The target was a coenzyme Q-binding protein COQ10 START domain-containing protein from Thermococcaceae, and the sequence used may cover just one domain of it.

Target sequence: MNSKRYNQQEIRAIVKRLKNMQVEFLECKPPRGFSHCVKIAVIIDARVEEVFSLVSNINNHMLFWPKYEFKSENDGKLKKGLIYYTREKGAEKWVKYRIVDFKENYFYSGEMLEEDTFLKKLRYEHYFIPADGMTLSIESVYYSLRYGFLGRILNFFIAERIIKKRLLKAHLKLKEVAEKKSSS

The binder was a helical minibinder of 71 residues, starting from: SKIAQTKRLMRNLRKLLRRLQRDVAAGIARGDDPADVADNIEDAQWLKELLAALQVTLDALQREAARRGLN

Folding the sequences together gives this model.
Amino acid sequence: MNSKRYNQQEIRAIVKRLKNMQVEFLECKPPRGFSHCVKIAVIIDARVEEVFSLVSNINNHMLFWPKYEFKSENDGKLKKGLIYYTREKGAEKWVKYRIVDFKENYFYSGEMLEEDTFLKKLRYEHYFIPADGMTLSIESVYYSLRYGFLGRILNFFIAERIIKKRLLKAHLKLKEVAEKKSSS
Amino acid sequence: SKIAQTKRLMRNLRKLLRRLQRDVAAGIARGDDPADVADNIEDAQWLKELLAALQVTLDALQREAARRGLN
Repeated sequence: MNSKRYNQQEIRAIVKRLKNMQVEFLECKPPRGFSHCVKIAVIIDARVEEVFSLVSNINNHMLFWPKYEFKSENDGKLKKGLIYYTREKGAEKWVKYRIVDFKENYFYSGEMLEEDTFLKKLRYEHYFIPADGMTLSIESVYYSLRYGFLGRILNFFIAERIIKKRLLKAHLKLKEVAEKKSSS
Repeated sequence: SKIAQTKRLMRNLRKLLRRLQRDVAAGIARGDDPADVADNIEDAQWLKELLAALQVTLDALQREAARRGLN
């Protein structure tokens, strides 16, 4: 597996745009086996180690994902093989996830092991890249929807909108918390 | 079947819409951040529009099934 997902030219281009915008949804091609993809990039004025430490335990992720609850089988520290569960607040059923790849202060990736009400499958990758003393945070979410032929309609009307809005809120909250801690 | 899938999706979306409408009412009562309340109102509107589009789809599927003798 190539351990360097993004080259320096891409990083510089993204950072240049984000100096003014702070957050951007990037073009995203779903890998084989997934129908849809959303990718968000945020520039965070804090060091990578500081930003990564905020997400390094799955049990703390509800601070950034306010419509979801999280629990894990172990202490919740991110590592390859960690099993955790998540659900939307108010839902009865927990959905099982697994961390499938991890490198401290660089990235982690997880995948859904069970379908939820609307998602057939989902995999995400979240990278934390040092850039000019700051952190470029990039998260890709790959997903496919249930309901067969209706999945594209569901994605067009609501699923992509919800995923984008929840990603945006989570990443802006991560930026806010990380920058506040770094400045103290 | 396509009809069954459409009905199941619509039932699940109606459940989500009802939950969201309750969250809006509760958020107003609590005095939550107006931006968060507005976000939920917007999602509810998109769900209503999706349900209307799915009803058109369901009606079309049911007309086709009736034409083919599939009830």

The site on the target combined a hydrophobic helical surface (L150, I153, L154, F157, I158, I162) with the aromatic loop residues F118, Y147 and F149. Around these lay the acidic E88 and a basic patch made of K67, R161, K165, R166 and K169. Every structure and binding effect described here was computed, not measured.

## Candidate 1: N40Y and W46E

In the binder's second helix, N40 hydrogen-bonded to target K67, while W46 lay against target F157 and R161. Changing both was predicted to weaken binding. Y40 kept the hydrogen bond and added packing on K67, and E46 formed a salt bridge with R161 but did not reach F157. A charge pair was probably a poor trade for tryptophan's broad surface, though neither change was tested alone.

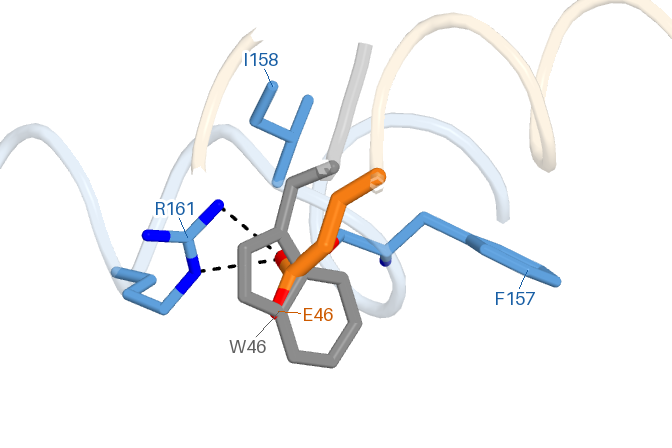
W46E near target F157, I158 and R161, with the old side chain in gray, the new one in orange and target residues in blue. The close-ups each come from a single predicted structure, whose polar contacts are dashed; a bond that most other predictions lack is treated as absent in the text.

## Candidate 2: T6F and N40Q

Binder T6, in the first helix, touched target L150, and N40 had its hydrogen bond to target K67. By the model, this candidate was less likely to bind than the start. F6 still met L150, but Q40 only grazed K67, and binder L9 and L47 lost contact with target L154 and I158, respectively. Either the missing hydrogen bond or a shift caused by the bulky ring could have been responsible.

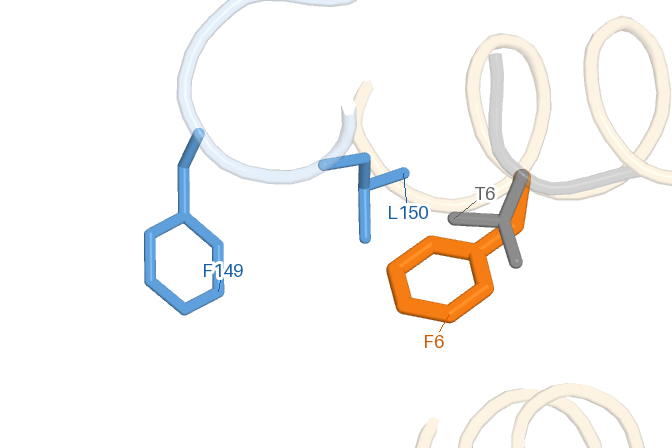
T6F beside target F149 and L150.

## Candidate 3: L9V

L9 reached from the binder's first helix into a cluster of target F118, Y147, L150 and L154. Shortening it was computed to be unfavorable. The complex could not be modelled reliably, so there were no new contacts to read. Valine likely lacked the reach to fill this pocket.

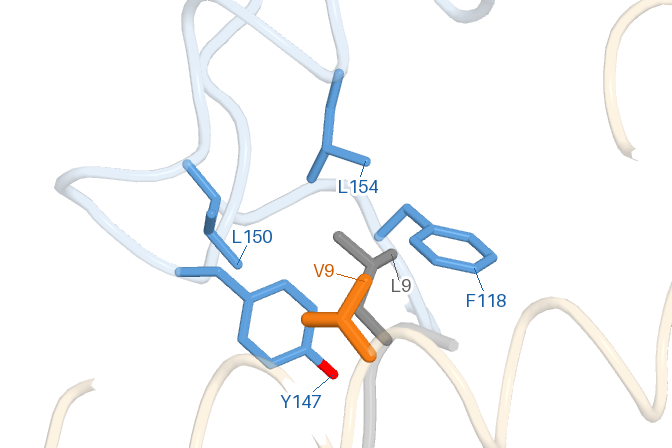
L9V among target F118, Y147, L150 and L154.

## Candidate 4: L47V

L47, in the binder's second helix, rested on target I158. Valine here gave a large predicted gain, and this candidate became the incumbent. V47 still touched I158, and binder L50 now also reached target L154. The smaller side chain may have let the helix settle more snugly against the hydrophobic surface.

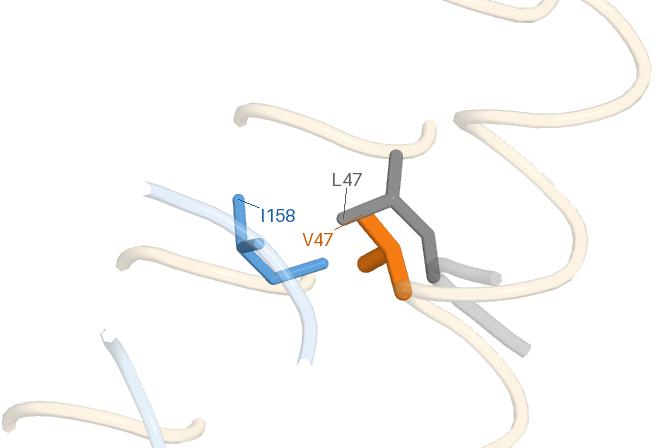
L47V next to target I158.

## Candidate 5: T6I and D39K

In the incumbent, T6 contacted target L150, and D39 in the second helix formed a salt bridge with target K169. The pair of changes was expected to reduce affinity sharply. I6 stayed on L150, while K39 lost the bridge and lay against target K165. Binder N40 also switched its hydrogen bond from target K67 to K165. Placing a positive charge among lysines seemed the likelier problem, although T6I could have contributed.

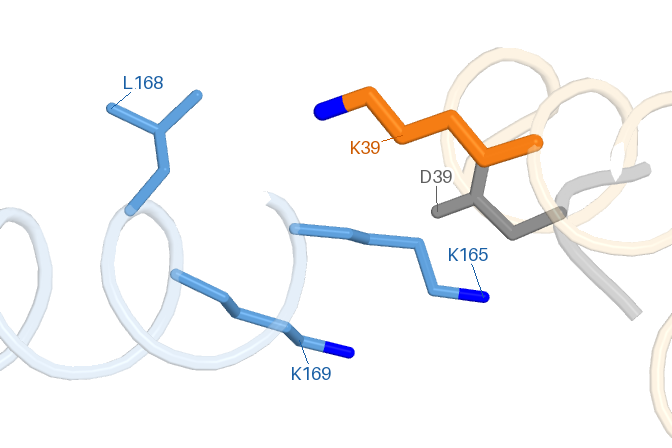
D39K with target K165, L168 and K169.

## Candidate 6: K2V and D39Y

Near the binder's N-terminus, K2 leaned on target F149, while D39 paired with target K169. The result was a large predicted loss. V2 made no lasting contact, and Y39 lay on target K165 with no salt bridge. Together with the previous candidate, this suggested that position 39 needed its negative charge, but a second change clouded each comparison.

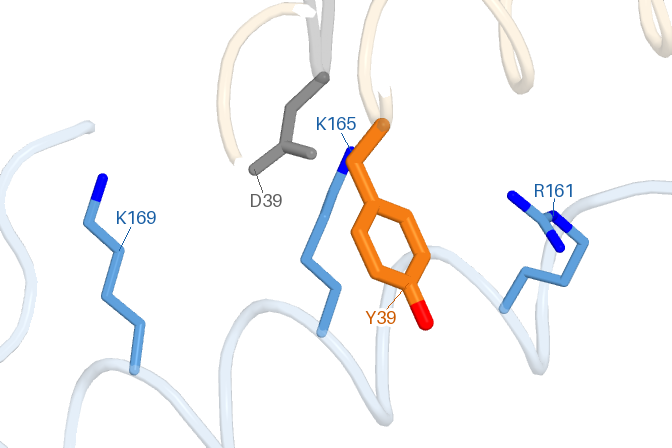
D39Y with target R161, K165 and K169.

## Candidate 7: L13K and R19M

Both positions were on the binder's first helix, where L13 touched target F118 and R19 formed a salt bridge with target E88. The model rated this candidate far less likely to bind, and it gave no trustworthy bound arrangement. Burying a lysine in a hydrophobic patch is generally costly, and methionine cannot form a salt bridge, so both changes were plausible causes.

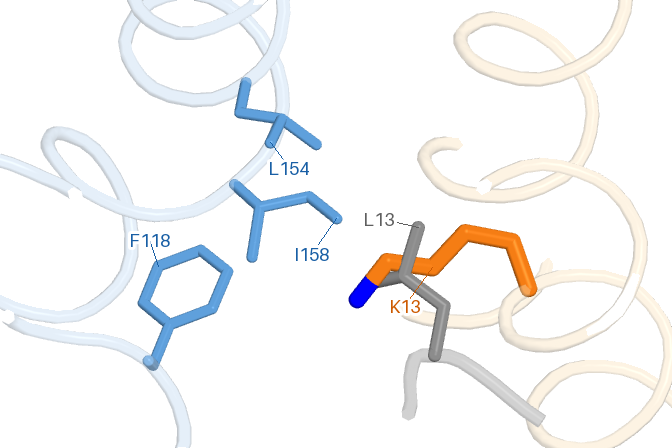
L13K near target F118, L154 and I158.

## Candidate 8: L9V and L13I

Binder L9 and L13 both contacted target F118, with L9 also meeting target Y147, L150 and L154. Making both beta-branched was predicted to weaken binding greatly. V9 lost F118 but kept its other partners, and I13 stayed on F118. This fitted the idea that valine was too short at position 9. Beta-branched residues also suit helices less well than leucine, which may have added to the cost.

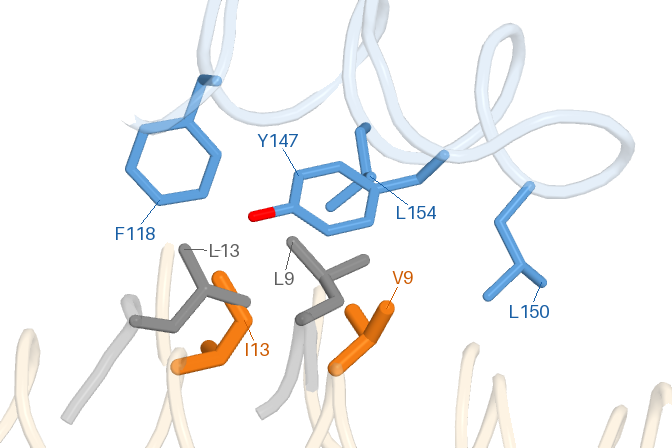
L9V and L13I with target F118, Y147, L150 and L154.

## Candidate 9: R19P and L50I

Binder R19 paired with target E88, and L50 in the second helix sat against target L154 and F157. These changes were computed to be strongly unfavorable, and the binder's placement was too uncertain to assign contacts. Proline was the natural suspect because it removes the charge and disrupts a helix, but its effect could not be separated from that of L50I.

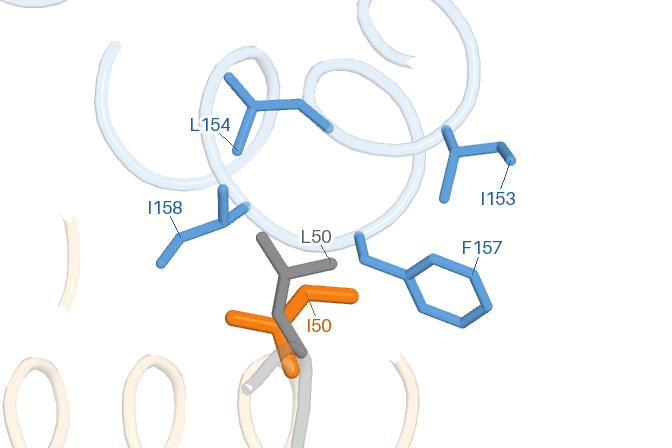
L50I near target I153, L154, F157 and I158.

## Candidate 10: R8I

R8, in the binder's first helix, touched target Y147 and sat close to the like-charged target R146. Predicted binding was essentially unchanged, so the incumbent stayed. I8 only brushed Y147. Relief from charge repulsion may have offset the lost packing, or the position may simply have mattered little.

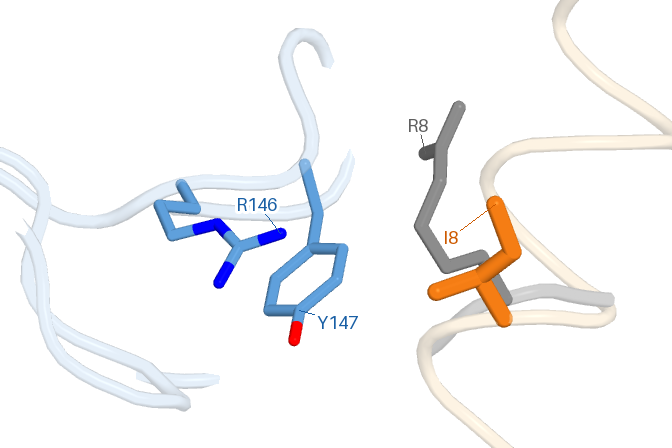
R8I beside target R146 and Y147.

## Candidate 11: W46K and V47F

Binder W46 covered target F157 and R161, and its neighbor V47 touched target I158. Affinity was expected to fall steeply with these changes. K46 contacted only R161, a residue of like charge, while F47 remained on I158. Losing the tryptophan ring and adding bulk where a smaller residue had been favored could both have hurt.

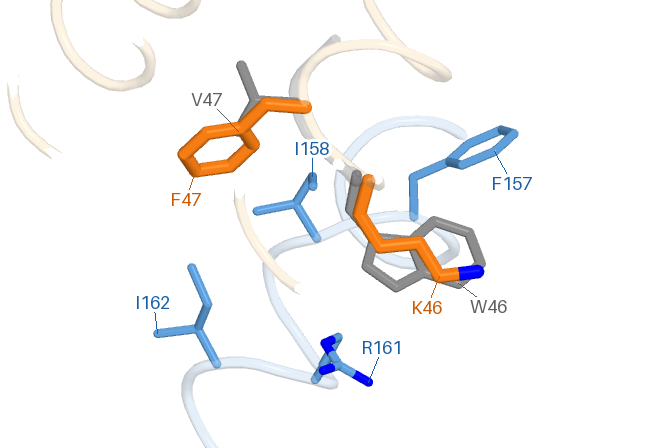
W46K and V47F with target F157, I158, R161 and I162.

## Candidate 12: Q5L and E42Q

In the incumbent, Q5 on the first helix skimmed the target stretch from Y147 to L150, and E42 on the second made only marginal contact with target R161 and K165. Together the changes were predicted to strengthen binding, and both joined L47V in the new incumbent.

L5 packed against target Y147 and F149, and Q42 hydrogen-bonded to K165. Binder D39 and D43 gained salt bridges with target K67 and R166, respectively, and W46 shifted from target F157 to I162. Leucine probably suited the aromatic loop better than glutamine, but the rearranged polar contacts could equally have explained the gain.

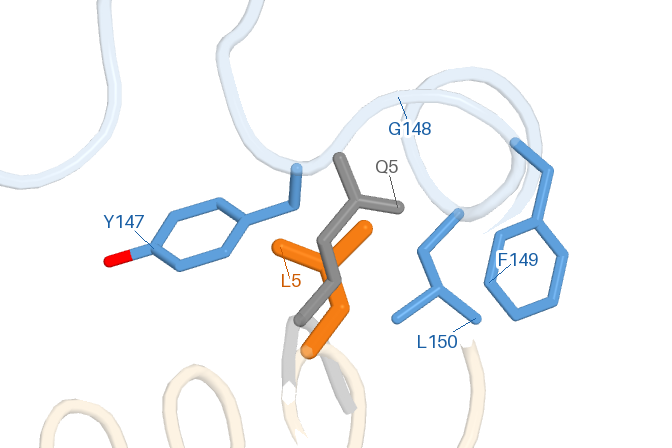
Q5L alongside target Y147, G148, F149 and L150.

## Candidate 13: L16Y and L50G

L16, in the binder's first helix, touched target F118, while L50 now spanned target I153, L154, F157 and I158. This candidate was more likely to bind, by the model, and replaced the incumbent with both changes kept.

Y16 retained F118, lay against target E88 and hydrogen-bonded to both E88 and target R166. G50 made hardly any contact and binder V47 left I158, but binder L13 gained target L154 and I158, and L5 gained target L150. Tyrosine's ring and hydroxyl plausibly suited this border between nonpolar and charged surface. Glycine usually destabilizes a helix, so it may have been a tolerated cost, or it may have made room for the first helix to move in.

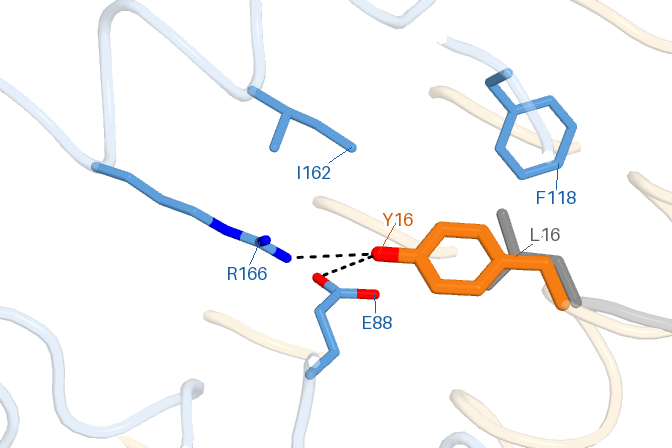
L16Y among target E88, F118, I162 and R166.

## Candidate 14: L61N

L61, late in the binder's second helix, made only glancing contact with target F149. The change was computed to be about neutral and was not kept. N61 had no persistent target contact, and binder L5 lost its packing on F149. The position was probably too peripheral to matter much.

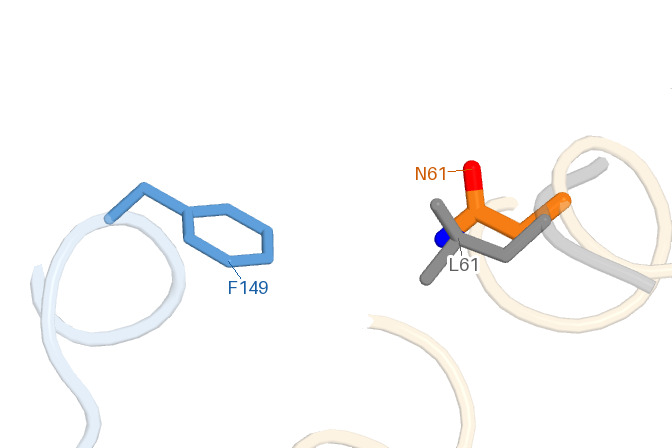
L61N near target F149.

## Candidate 15: W46N and G50L

The incumbent's W46 lay across target R161, I162 and K165, while G50 scarcely reached target F157 and I158. A large predicted loss followed from changing the two. N46 kept only faint contacts. L50 regained its hydrophobic partners, but binder L5 lost target L150, and L13 lost target L154 and I158. That reversal hinted that leucine at position 50 competed with the first helix for this surface, although removing tryptophan might alone have accounted for the outcome.

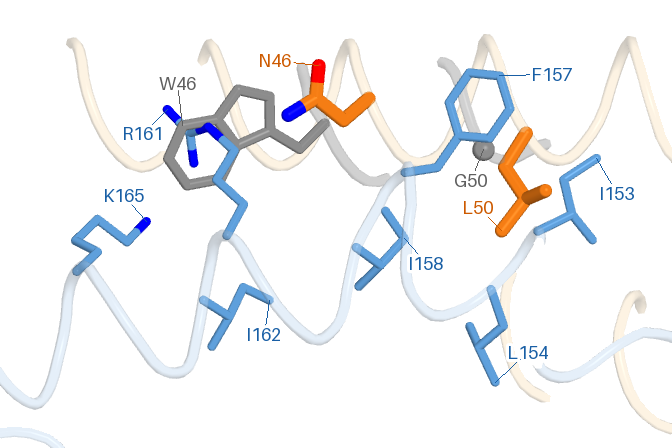
W46N and G50L with target I153, L154, F157, I158, R161, I162 and K165.

## What the predictions favored

The best design was candidate 13, which carried Q5L, L16Y, E42Q, L47V and L50G. It was predicted to be far more likely to bind than the start, and its interface was modelled with confidence.

Final sequence: SKIALTKRLMRNLRKYLRRLQRDVAAGIARGDDPADVADNIQDAQWVKEGLAALQVTLDALQREAARRGLN

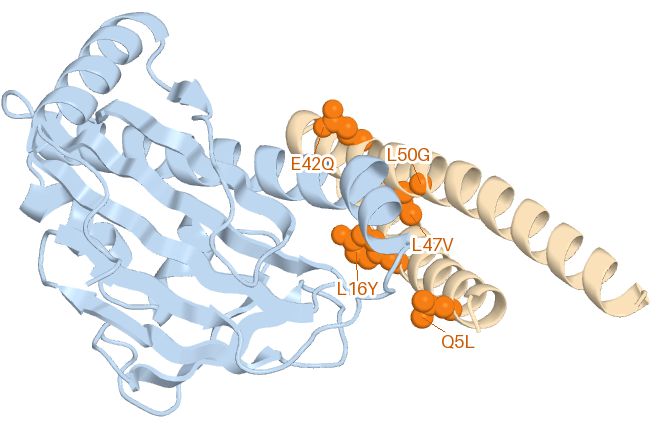
The whole final complex, with the target in pale blue, the binder in pale orange and side chains that differ from the start as orange spheres.

On the binder's first helix, the predictions favored leucines at 5, 9 and 13 against the target's aromatic loops and hydrophobic helical surface, with Y16 and R19 engaging target E88. On the second helix, they favored acidic D39 and D43 and polar N40 and Q42 facing the basic patch, a broad tryptophan at 46, and small residues at 47 and, alongside Y16, at 50. The preferences for leucine at 9 and valine at 47 rested on single changes, while the others were inferred from paired changes or contacts alone.

Binder positions 8 and 61 tolerated the substitutions tried. The predictions argued against shortening L9 and, less directly, against a charge at 13, proline at 19, losing the acid at 39, replacing W46 with a polar or charged residue, and adding bulk at 47.